# Mutating an antibody Fv against a zinc-ribbon protein

The target was a zinc-ribbon domain containing protein from Betaproteobacteria, or possibly one domain of it. Its binding site consisted mainly of loops bearing acidic and aromatic side chains, together with parts of neighboring strands and helices.

Target sequence: MTISIDRSQWCRRSQRTTGHYDEDATEYEGIRCKCRLCTRSFVFTAEEQKNAYEVEKRFVWYLPKHCKECASHRESIEEPTKASRQEEGVSLNPVSC

Starting Fv: VH: EVQLVESGGVLVKPGGSLKLSCAASGFTFSSNIMSWVRQTPEKRLEWVATITSKGKNTYYTDDVKGRFTVSRDNARNNLFLQMSHLRSEDTGIYYCSRSKNDFPLAFWGRGTTLTVSS VL: DIQMTQSPTSLSVSVGETVTITCRISENSDTPVAWYQQKEGKSPQLLVYANFQLADGVPSRFSGSGSGTQYSLKINSLQSEDFGNYYCQHFGTRPWTFGGGTKVEIK

Here is the predicted structure of the unmutated complex.
């Protein structure tokens, strides 16, 4: 149905940043994106935005680079490198929030 | 087919007043942030003002604060820029632009030309 | 205020060449950057938003990249219809400022 914005759940940087989302909006709306691999349009859904911004604490201008199909394909093909495995004990989460 | 049509630009003497209009169609006007951007004769682009979708918040670049007022009429799909104490540096092409939460200034109107000259 | 320093100011290039336009932001803030194309006598048109997202109808030869204080617009295999002015813009903390523009001319 509708997906409400709870700005109190955004990361602190997103809460301080004006102009990234309509300050009058009370609901997320789907955002059309273009996949950088297959070039097809896809929708970053309102539910995905709520999860990304309120749960995963991504900065409010985060947008996915790839559609779900291409992202899933990259995951199944790419294996962790030795450097990536050594970084498991260190957060790889973006700190810009 | 988003359309944004600006009007009201004319030649005005310094110190004068003028109201610009922007008629919008092809999208849900009341759910979109709207902005005014001007282009100087030297082709520089300058953001002027922004108004949120329900008109609850307005923002201005510093050199127009106190002289310009952005407003909207969501029932008639119109955006306005009331200007006073006009200066020669206000000369330019004024564009209205539609923003949504995903990308600001995504659609630009055709522009209306304001000349401030004695 | 965040300043956008756009370079080069102008380019003369041949069809088929690759062009890179850069924008340097005065503060490292991870602010979103957009790129616009303006052809003579026309209004600006959005090319790239949120650093790398192509606007609808924009050919894949255009790409945006960058982070921190350095951002770029790349045009691979430039076509004759790509000449015009290009502008970067940030839209994080207000005021939203534009770069000074880059004129791309085709030889």
């Amino acid at each position: 149905m509708t997906i409400s914005i709870d700005r109190s759940q955004w990361c602190r940087r997103s809460q301080r940043t004006t102009g990234h989302y309509d300050e009058d909006a009370t609901e997320y709306e789907g955002i059309r994106c273009k996949c950088r691999l297959c070039t097809r349009s896809f929708v970053f859904t309102a539910e995905e935005q709520k999860n990304a911004y309120e749960v995963e604490k991504r900065f409010v201008w985060y947008l996915p680079k790839h559609c779900k199909e291409c992202a899933s394909h990259r995951e199944s093909i790419e294996e962790p490198t030795k450097a990536s495995r050594q970084e498991e004990g260190v957060s790889l989460n973006p700190v810009s929030c | 087919e988003v359309q944004l049509v600006e009007s009201g630009g004319v030649l005005v003497k310094p110190g004068g007043s003028l109201k610009l209009s922007c008629a919008a169609s092809g999208f849900t006007f009341s759910s979109n942030i709207m902005s005014w951007v001007r282009q100087t004769p030297e082709k520089r682009l300058e953001w002027v003002a922004t108004i949120t979708s329900k008109g609850k918040n307005t923002y201005y670049t510093d050199d127009v604060k106190g002289r310009f007022t952005v407003s909207r009429d969501n029932a008639r799909n119109n955006l306005f820029l009331q200007m006073s104490h006009l200066r020669s540096e206000d000369t330019g092409i004024y564009y209205c632009s539609r923003s949504k939460n995903d990308f600001p200034l995504a659609f630009w109107g055709r522009g209306t030309t304001l000349t401030v000259s004695s | 205020d965040i300043q956008m320093t756009q370079s080069p100011t102008s380019l003369s290039v041949s069809v088929g060449e690759t062009v890179t336009i850069t924008c340097r932001i005065s503060e490292n803030s991870d602010t979103p950057v957009a790129w616009y194309q303006q052809k003579e006598g026309k209004s600006p048109q959005l090319l790239v938003y949120a650093n790398f997202q192509l606007a609808d109808g924009v050919p894949s030869r255009f790409s945006g990249s960058g982070s921190g204080t350095q951002y770029s617009l790349k045009i691979n295999s430039l076509q004759s219809e790509d000449f015009g002015n290009y502008y970067c813009q940030h839209f994080g903390t207000r005021p939203w400022t534009f770069g000074g523009g880059t004129k791309v001319e085709i030889k």

Residues are numbered sequentially along each chain. All structures and outcomes here are a model's predictions and have not been verified by measurement.

Initially, heavy-chain CDR-H2 hydrogen-bonded to target Asp22, Glu23 and Asp24, and CDR-H3 lay against target Tyr21, Glu29 and Ile31. The light chain reached target Arg13, Thr18 and the stretches around Cys33 and Leu63. Each trial mutated the running best, and only predicted improvements were carried forward.

## Trial 1. Heavy-chain D102H

With heavy-chain D102H, the Fv was predicted to outperform the starting design as a binder. In CDR-H3, the aspartate had rested against target Ile31, a poor partner for a carboxylate. Histidine packed against target Tyr21, Trp61 and Leu63 and hydrogen-bonded to target Tyr53 and the backbone of Val60. Light-chain Trp96 also met target Gly19. A ring with polar nitrogens probably suited this largely hydrophobic pocket better than a negative charge did. This variant became the running best.

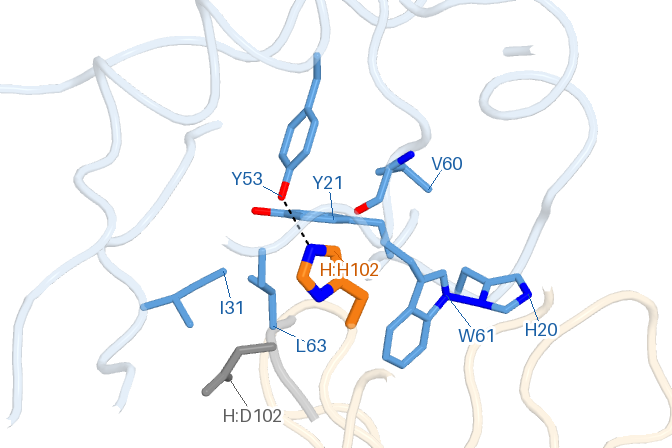
Heavy-chain D102H near target Tyr21, Tyr53, Trp61 and Leu63, with the old side chain gray, the new one orange and target residues blue. Only one of the repeated predictions is pictured each time, with dashes for its possible hydrogen bonds; a bond that most other predictions lack is treated as absent in the text.

## Trial 2. Light-chain F52M and F91L

In terms of predicted binding, light-chain F52M with F91L left the Fv on par with the running best. In CDR-L2, Phe52 had packed against target Arg36 and Lys65, whereas methionine only grazed Arg36 and Glu87. In CDR-L3, leucine lost the backbone hydrogen bond from Phe91 to target His20, although light-chain Trp96 now packed there. Light-chain Gln53 also lost contacts, so the unchanged outcome was hard to explain.

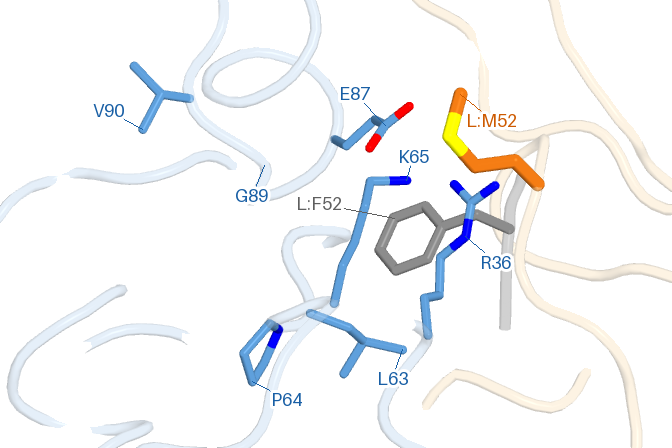
Light-chain F52M near target Arg36, Lys65 and Glu87.

## Trial 3. Light-chain F91R and G92L

The variant carrying light-chain F91R and G92L was predicted to be an equivalent binder. Arg91 preserved the hydrogen bond to target His20, which used the binder's backbone and needed no particular side chain. Gly92 had only brushed that histidine, while leucine reached target Phe59. The added hydrophobic contact brought the pair no net benefit.

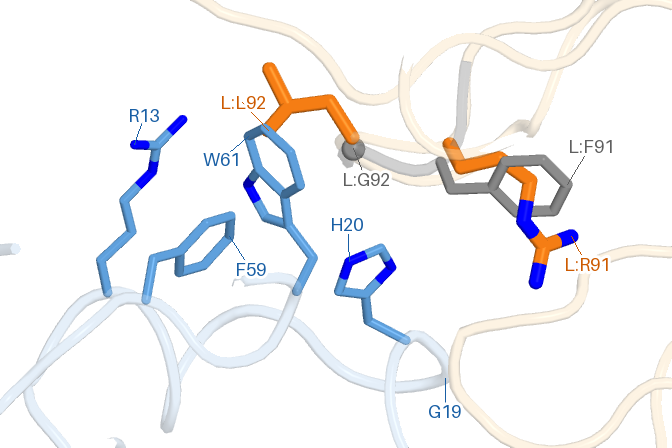
Light-chain F91R and G92L near target His20, Phe59 and Trp61.

## Trial 4. Light-chain R94K

The modelled effect of light-chain R94K on binding was neutral. The CDR-L3 arginine had hydrogen-bonded to both the side chain and backbone of target Thr18. Lysine instead packed against target Gly19 and bonded to its backbone, while light-chain Trp96 left Gly19 and heavy-chain Asn57 lost its bond to target Asp24. Either long, basic donor apparently served this loop.

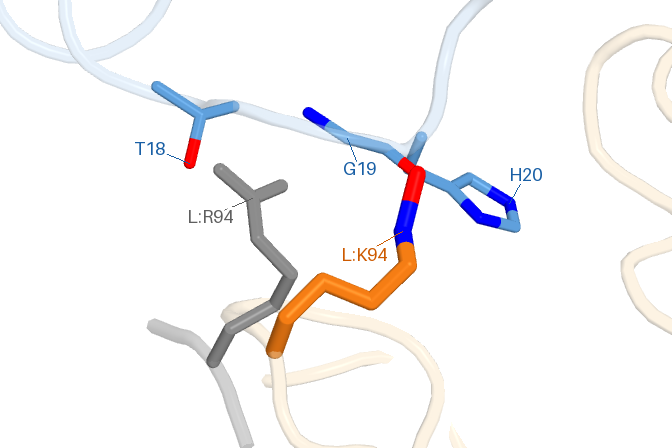
Light-chain R94K near target Thr18 and Gly19.

## Trial 5. Heavy-chain G55D and light-chain D30L

With heavy-chain G55D and light-chain D30L, binding was expected to be comparable. Asp55 kept glycine's backbone hydrogen bond to target Asp24. In CDR-L1, Asp30 had been only loosely in touch with target Arg13, and leucine packed against both Arg13 and Phe59. Contacts also formed around target His20. A carboxylate beside the acidic loop may have offset these gains, but the mutations were not tested separately.

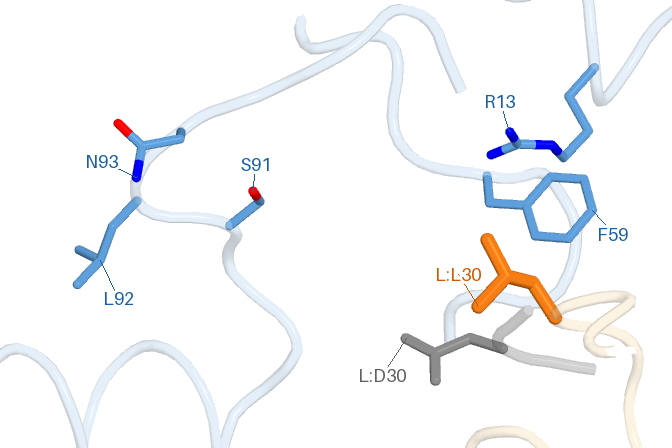
Light-chain D30L near target Arg13 and Phe59.

## Trial 6. Heavy-chain A106L

After heavy-chain A106L, the Fv was predicted to match the running best. Neither alanine nor leucine made lasting contact with the target from this CDR-H3 position, so the extra hydrophobic surface presumably had nothing to engage.

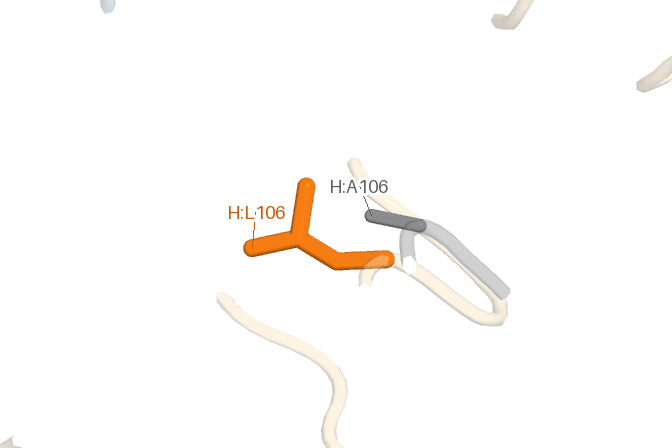
Heavy-chain A106L, with no target residue close enough to be drawn.

## Trial 7. Light-chain L54D

Light-chain L54D left predicted binding level with the running best. Both leucine and aspartate only skimmed target Lys34 from CDR-L2, and the new negative charge formed no salt bridge. Added packing of heavy-chain His102 on target Tyr53 and light-chain Trp96 on target His20 made no evident difference.

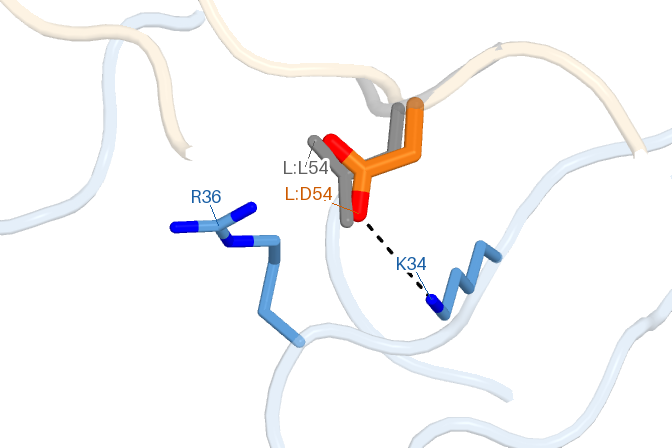
Light-chain L54D near target Lys34 and Arg36.

## Trial 8. Heavy-chain F103I

The heavy-chain F103I variant was predicted to be an improved binder. Phenylalanine had packed against target Ile31, while isoleucine made only glancing contact with target His20. Its CDR-H3 neighbors gained contacts: Asn101 bonded through its backbone to target His20, Pro104 packed on that residue, and His102 packed on target Tyr53. The smaller, branched side chain may have let the loop settle better, although these contacts had also appeared in neutral trials and could not explain the gain alone. The mutation was kept.

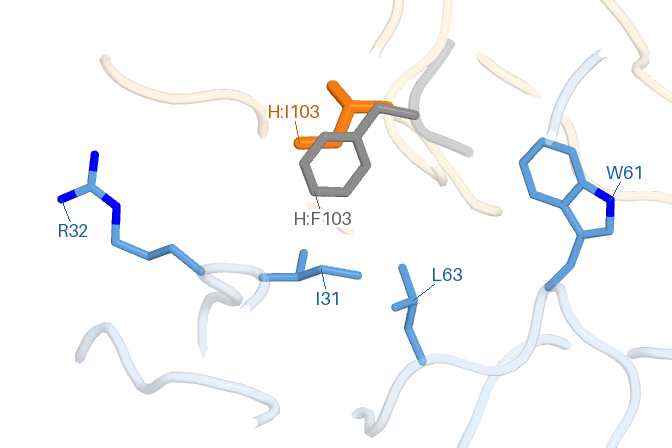
Heavy-chain F103I near target Ile31, Trp61 and Leu63.

## Trial 9. Light-chain Q53M and T93S

The computed effect of light-chain Q53M with T93S on binding was favorable. In CDR-L2, Gln53 had packed on target Cys33 and hydrogen-bonded to the backbones of Lys34 and Pro64. Methionine exchanged those bonds for broader packing across target Cys33, Lys34 and Leu63, a surface plausibly suited to a flexible nonpolar chain. In CDR-L3, Ser93 lightly touched target Thr18, where threonine had made no stable contact. Both mutations entered the running best, with their separate contributions unresolved by this trial.

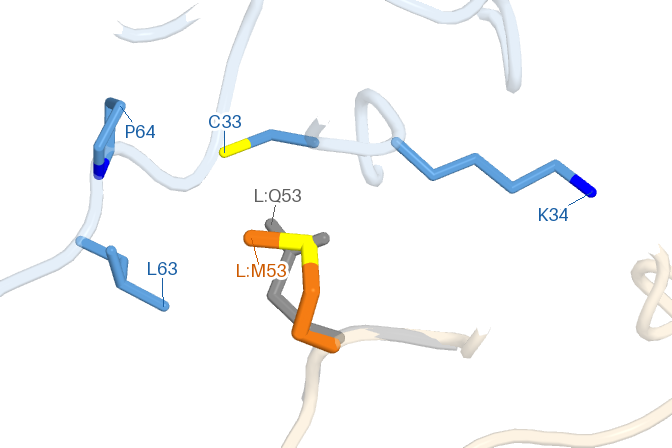
Light-chain Q53M near target Cys33, Lys34, Leu63 and Pro64.

## Trial 10. Heavy-chain K56G

With heavy-chain K56G, predicted binding remained comparable. Glycine gave up the lysine's packing against target Asp24 but retained the backbone hydrogen bond. At this CDR-H2 position, the main chain seemed to matter more than the positive charge.

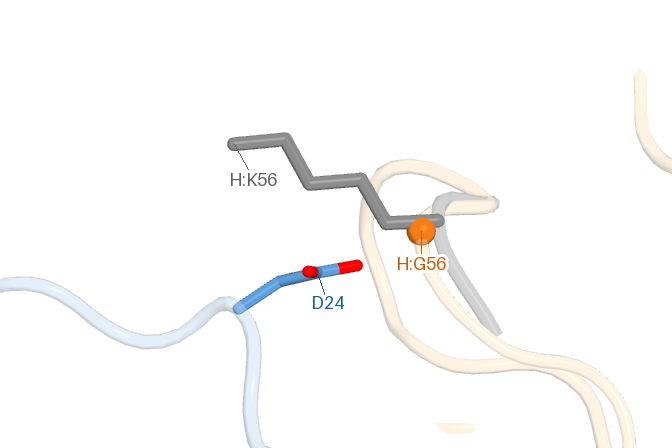
Heavy-chain K56G near target Asp24.

## Trial 11. Heavy-chain K54L and light-chain F52G

Against heavy-chain K54L with light-chain F52G, the running best was predicted to remain the better binder. Leu54 preserved lysine's packing and backbone bond with target Asp24. Gly52 lost the ring's packing on target Arg36, Leu63 and Lys65, barely reaching Arg36, and light-chain Leu54 and Val58 lost contact with target Lys34. Several new heavy-chain contacts did not compensate. Methionine had been tolerated in trial 2, so removing the side chain altogether was a plausible cause, though the lost heavy-chain charge could also have contributed.

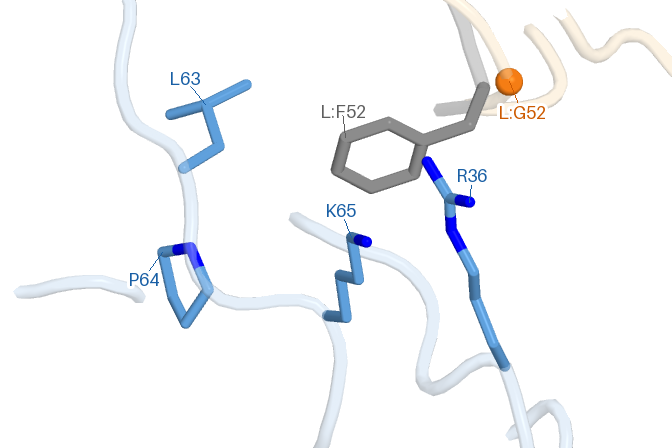
Light-chain F52G near target Arg36, Leu63 and Lys65.

## Trial 12. Heavy-chain T52E

In modelled binding, heavy-chain T52E was on par with the running best. Threonine had packed against and hydrogen-bonded to target Asp24. Glutamate packed on target Glu23 and placed a like charge beside all three acidic loop residues. Heavy-chain Asn57 and Tyr59 lost their contacts with Glu23, while heavy-chain Lys100 gained packing on target Glu29. The contacts did not explain why this unfavorable-looking chemistry was tolerated.

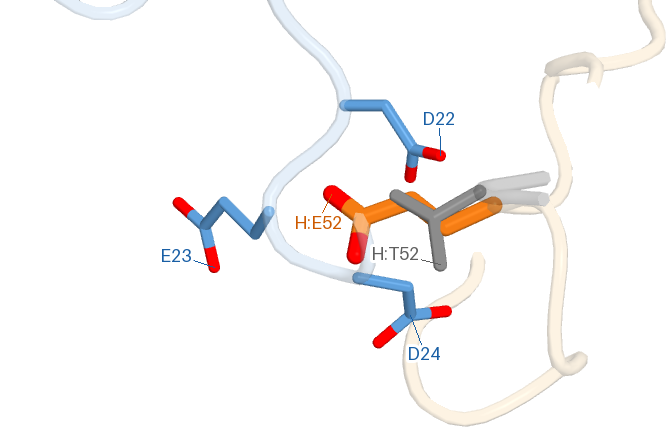
Heavy-chain T52E near target Asp22, Glu23 and Asp24.

## Trial 13. Light-chain D56Q

The light-chain D56Q variant was computed to be an equivalent binder. The aspartate's initial salt bridge with target Arg32 had dwindled to a marginal contact in the running best. Glutamine merely brushed target Arg32 and Ser41, so removing the charge probably sacrificed little.

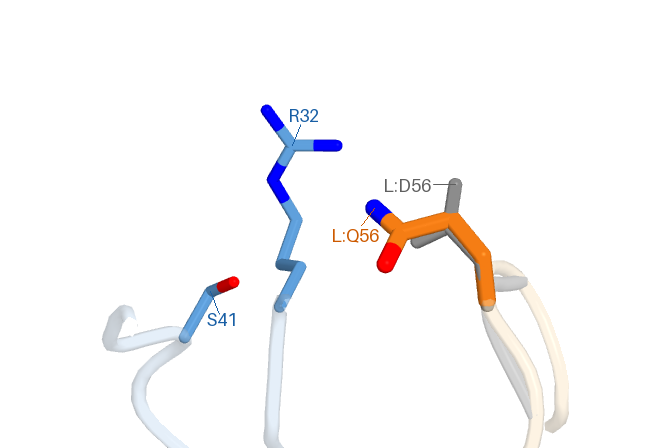
Light-chain D56Q near target Arg32 and Ser41.

## Trial 14. Heavy-chain Y59S

The predicted effect of heavy-chain Y59S on binding was detrimental. The CDR-H2 tyrosine had packed against target Glu23 and hydrogen-bonded to it. Serine, with much shorter reach, made no sustained contact. Heavy-chain Asn57 switched from Glu23 to target Asp24, and contacts with target His20 and Lys34 were lost. Because trial 12 had tolerated losing the tyrosine's Glu23 contacts, the ring may also have supported the wider interface.

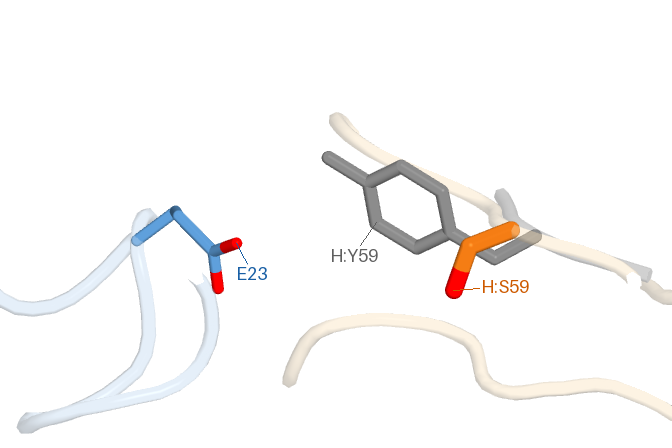
Heavy-chain Y59S near target Glu23.

## Trial 15. Light-chain M53Q

With light-chain M53Q, binding was expected to be poorer. Glutamine kept contact with target Cys33 and regained a hydrogen bond to the backbone of Lys34, but lost methionine's packing on Lys34 and Leu63. Since light-chain Ser93 remained, this reversal isolated Met53 as a contributor to the gain in trial 9. Nonpolar coverage apparently outweighed a hydrogen bond here.

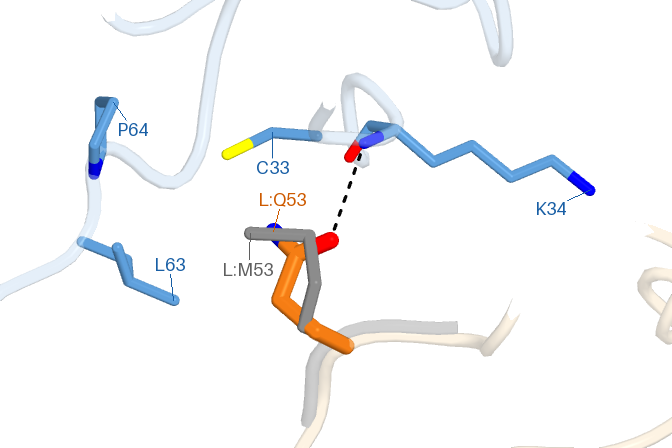
Light-chain M53Q near target Cys33, Lys34 and Leu63.

## Trial 16. Heavy-chain N101Q and I103F

The Fv carrying heavy-chain N101Q and I103F was predicted to be outperformed by the running best. The longer Gln101 kept asparagine's backbone bond to target His20, added a bond to the backbone of target Glu29, and packed on Glu29 and Ile31. Phe103 grazed target His20, as isoleucine had, but no longer brushed Ile31. Undoing trial 8 may have caused the decline, although the glutamine's share could not be separated.

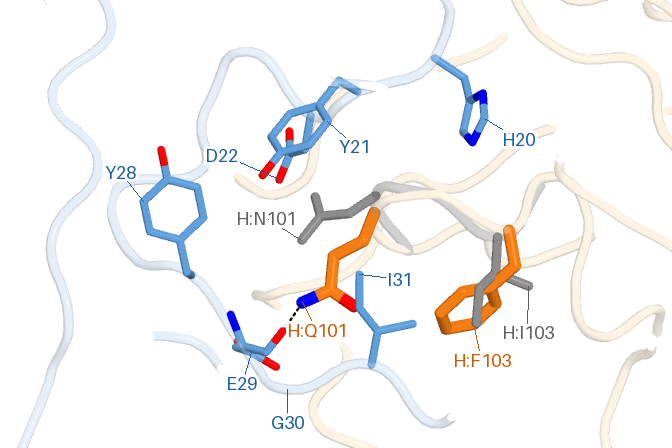
Heavy-chain N101Q and I103F near target His20, Glu29 and Ile31.

## Trial 17. Light-chain F91W

In terms of predicted binding, light-chain F91W made the Fv inferior to the running best. Tryptophan retained phenylalanine's packing on target His20 and added target Trp61. However, heavy-chain Pro104 left His20, heavy-chain Asn57 shifted from target Glu23 to Asp24, and light-chain Asp30 lost its salt bridge with target Arg13. Leucine and arginine had been tolerated in earlier pairs, suggesting that the broad, rigid indole crowded its neighbors.

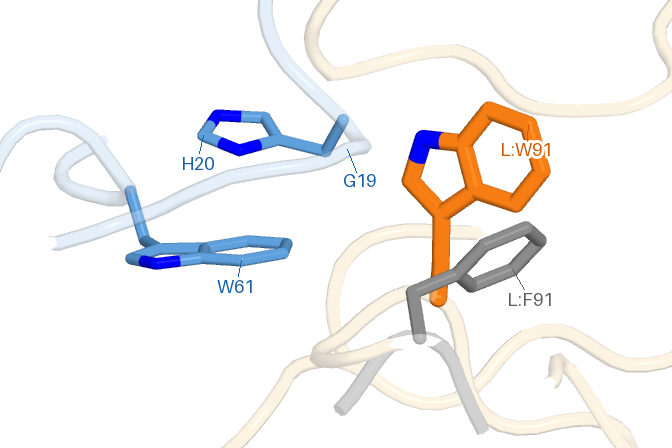
Light-chain F91W near target His20 and Trp61.

## Trial 18. Heavy-chain N101V

The heavy-chain N101V variant was predicted to be a severely impaired binder. Valine packed on target Tyr21 but lacked asparagine's backbone bond to target His20. Heavy-chain Pro104 also lost His20, light-chain Asp30 lost target Arg13, and light-chain Phe52 lost target Leu63. Asparagine and glutamine had both supported the backbone bond, so a nonpolar side chain branching close to the main chain may have distorted CDR-H3.

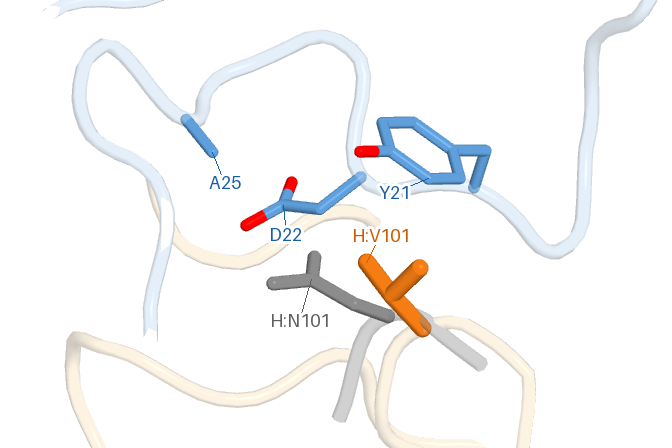
Heavy-chain N101V near target Tyr21 and Asp22.

## The final design

The best design came from trial 9 and carried heavy-chain D102H and F103I with light-chain Q53M and T93S. It was predicted to bind far better than the starting Fv, and its interface was modelled with confidence.

Final Fv: VH: EVQLVESGGVLVKPGGSLKLSCAASGFTFSSNIMSWVRQTPEKRLEWVATITSKGKNTYYTDDVKGRFTVSRDNARNNLFLQMSHLRSEDTGIYYCSRSKNHIPLAFWGRGTTLTVSS VL: DIQMTQSPTSLSVSVGETVTITCRISENSDTPVAWYQQKEGKSPQLLVYANFMLADGVPSRFSGSGSGTQYSLKINSLQSEDFGNYYCQHFGSRPWTFGGGTKVEIK

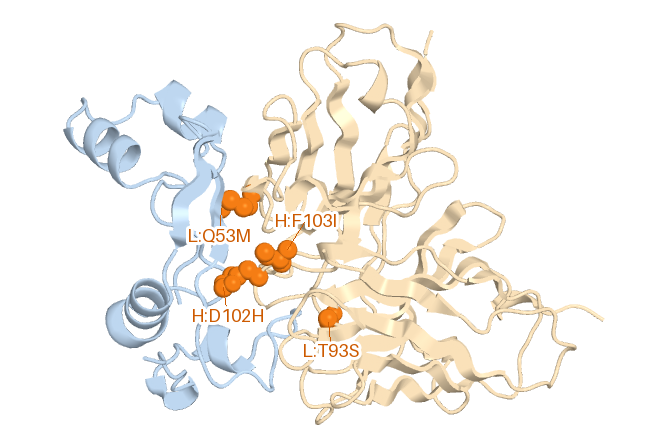
The final complex, with the target pale blue, the binder pale orange and side chains that differ from the start shown as orange spheres.

## What the predictions favored

At the center, the predictions favored heavy-chain His102, a ring able to pack and hydrogen-bond among target Tyr21, Tyr53, Trp61 and Leu63. Beside it they favored the small amide of Asn101 and the compact Ile103, with CDR-H3 seated against target His20. On the light chain, they preferred nonpolar Met53 across target Cys33, Lys34 and Leu63, probably with a substantial side chain at position 52. The target's acidic loop was held by CDR-H2, largely through backbone bonds, with heavy-chain Tyr59 reaching target Glu23.

The predictions argued against aspartate at heavy-chain 102, valine at 101, phenylalanine at 103 and serine at 59, and against glutamine at light-chain 53, tryptophan at 91 and possibly glycine at 52. The substitutions tried at heavy-chain 52, 56 and 106 and light-chain 54, 56 and 94 changed little. Extra contacts at a mutated residue were no guarantee of better predicted binding, especially when its neighbors lost theirs.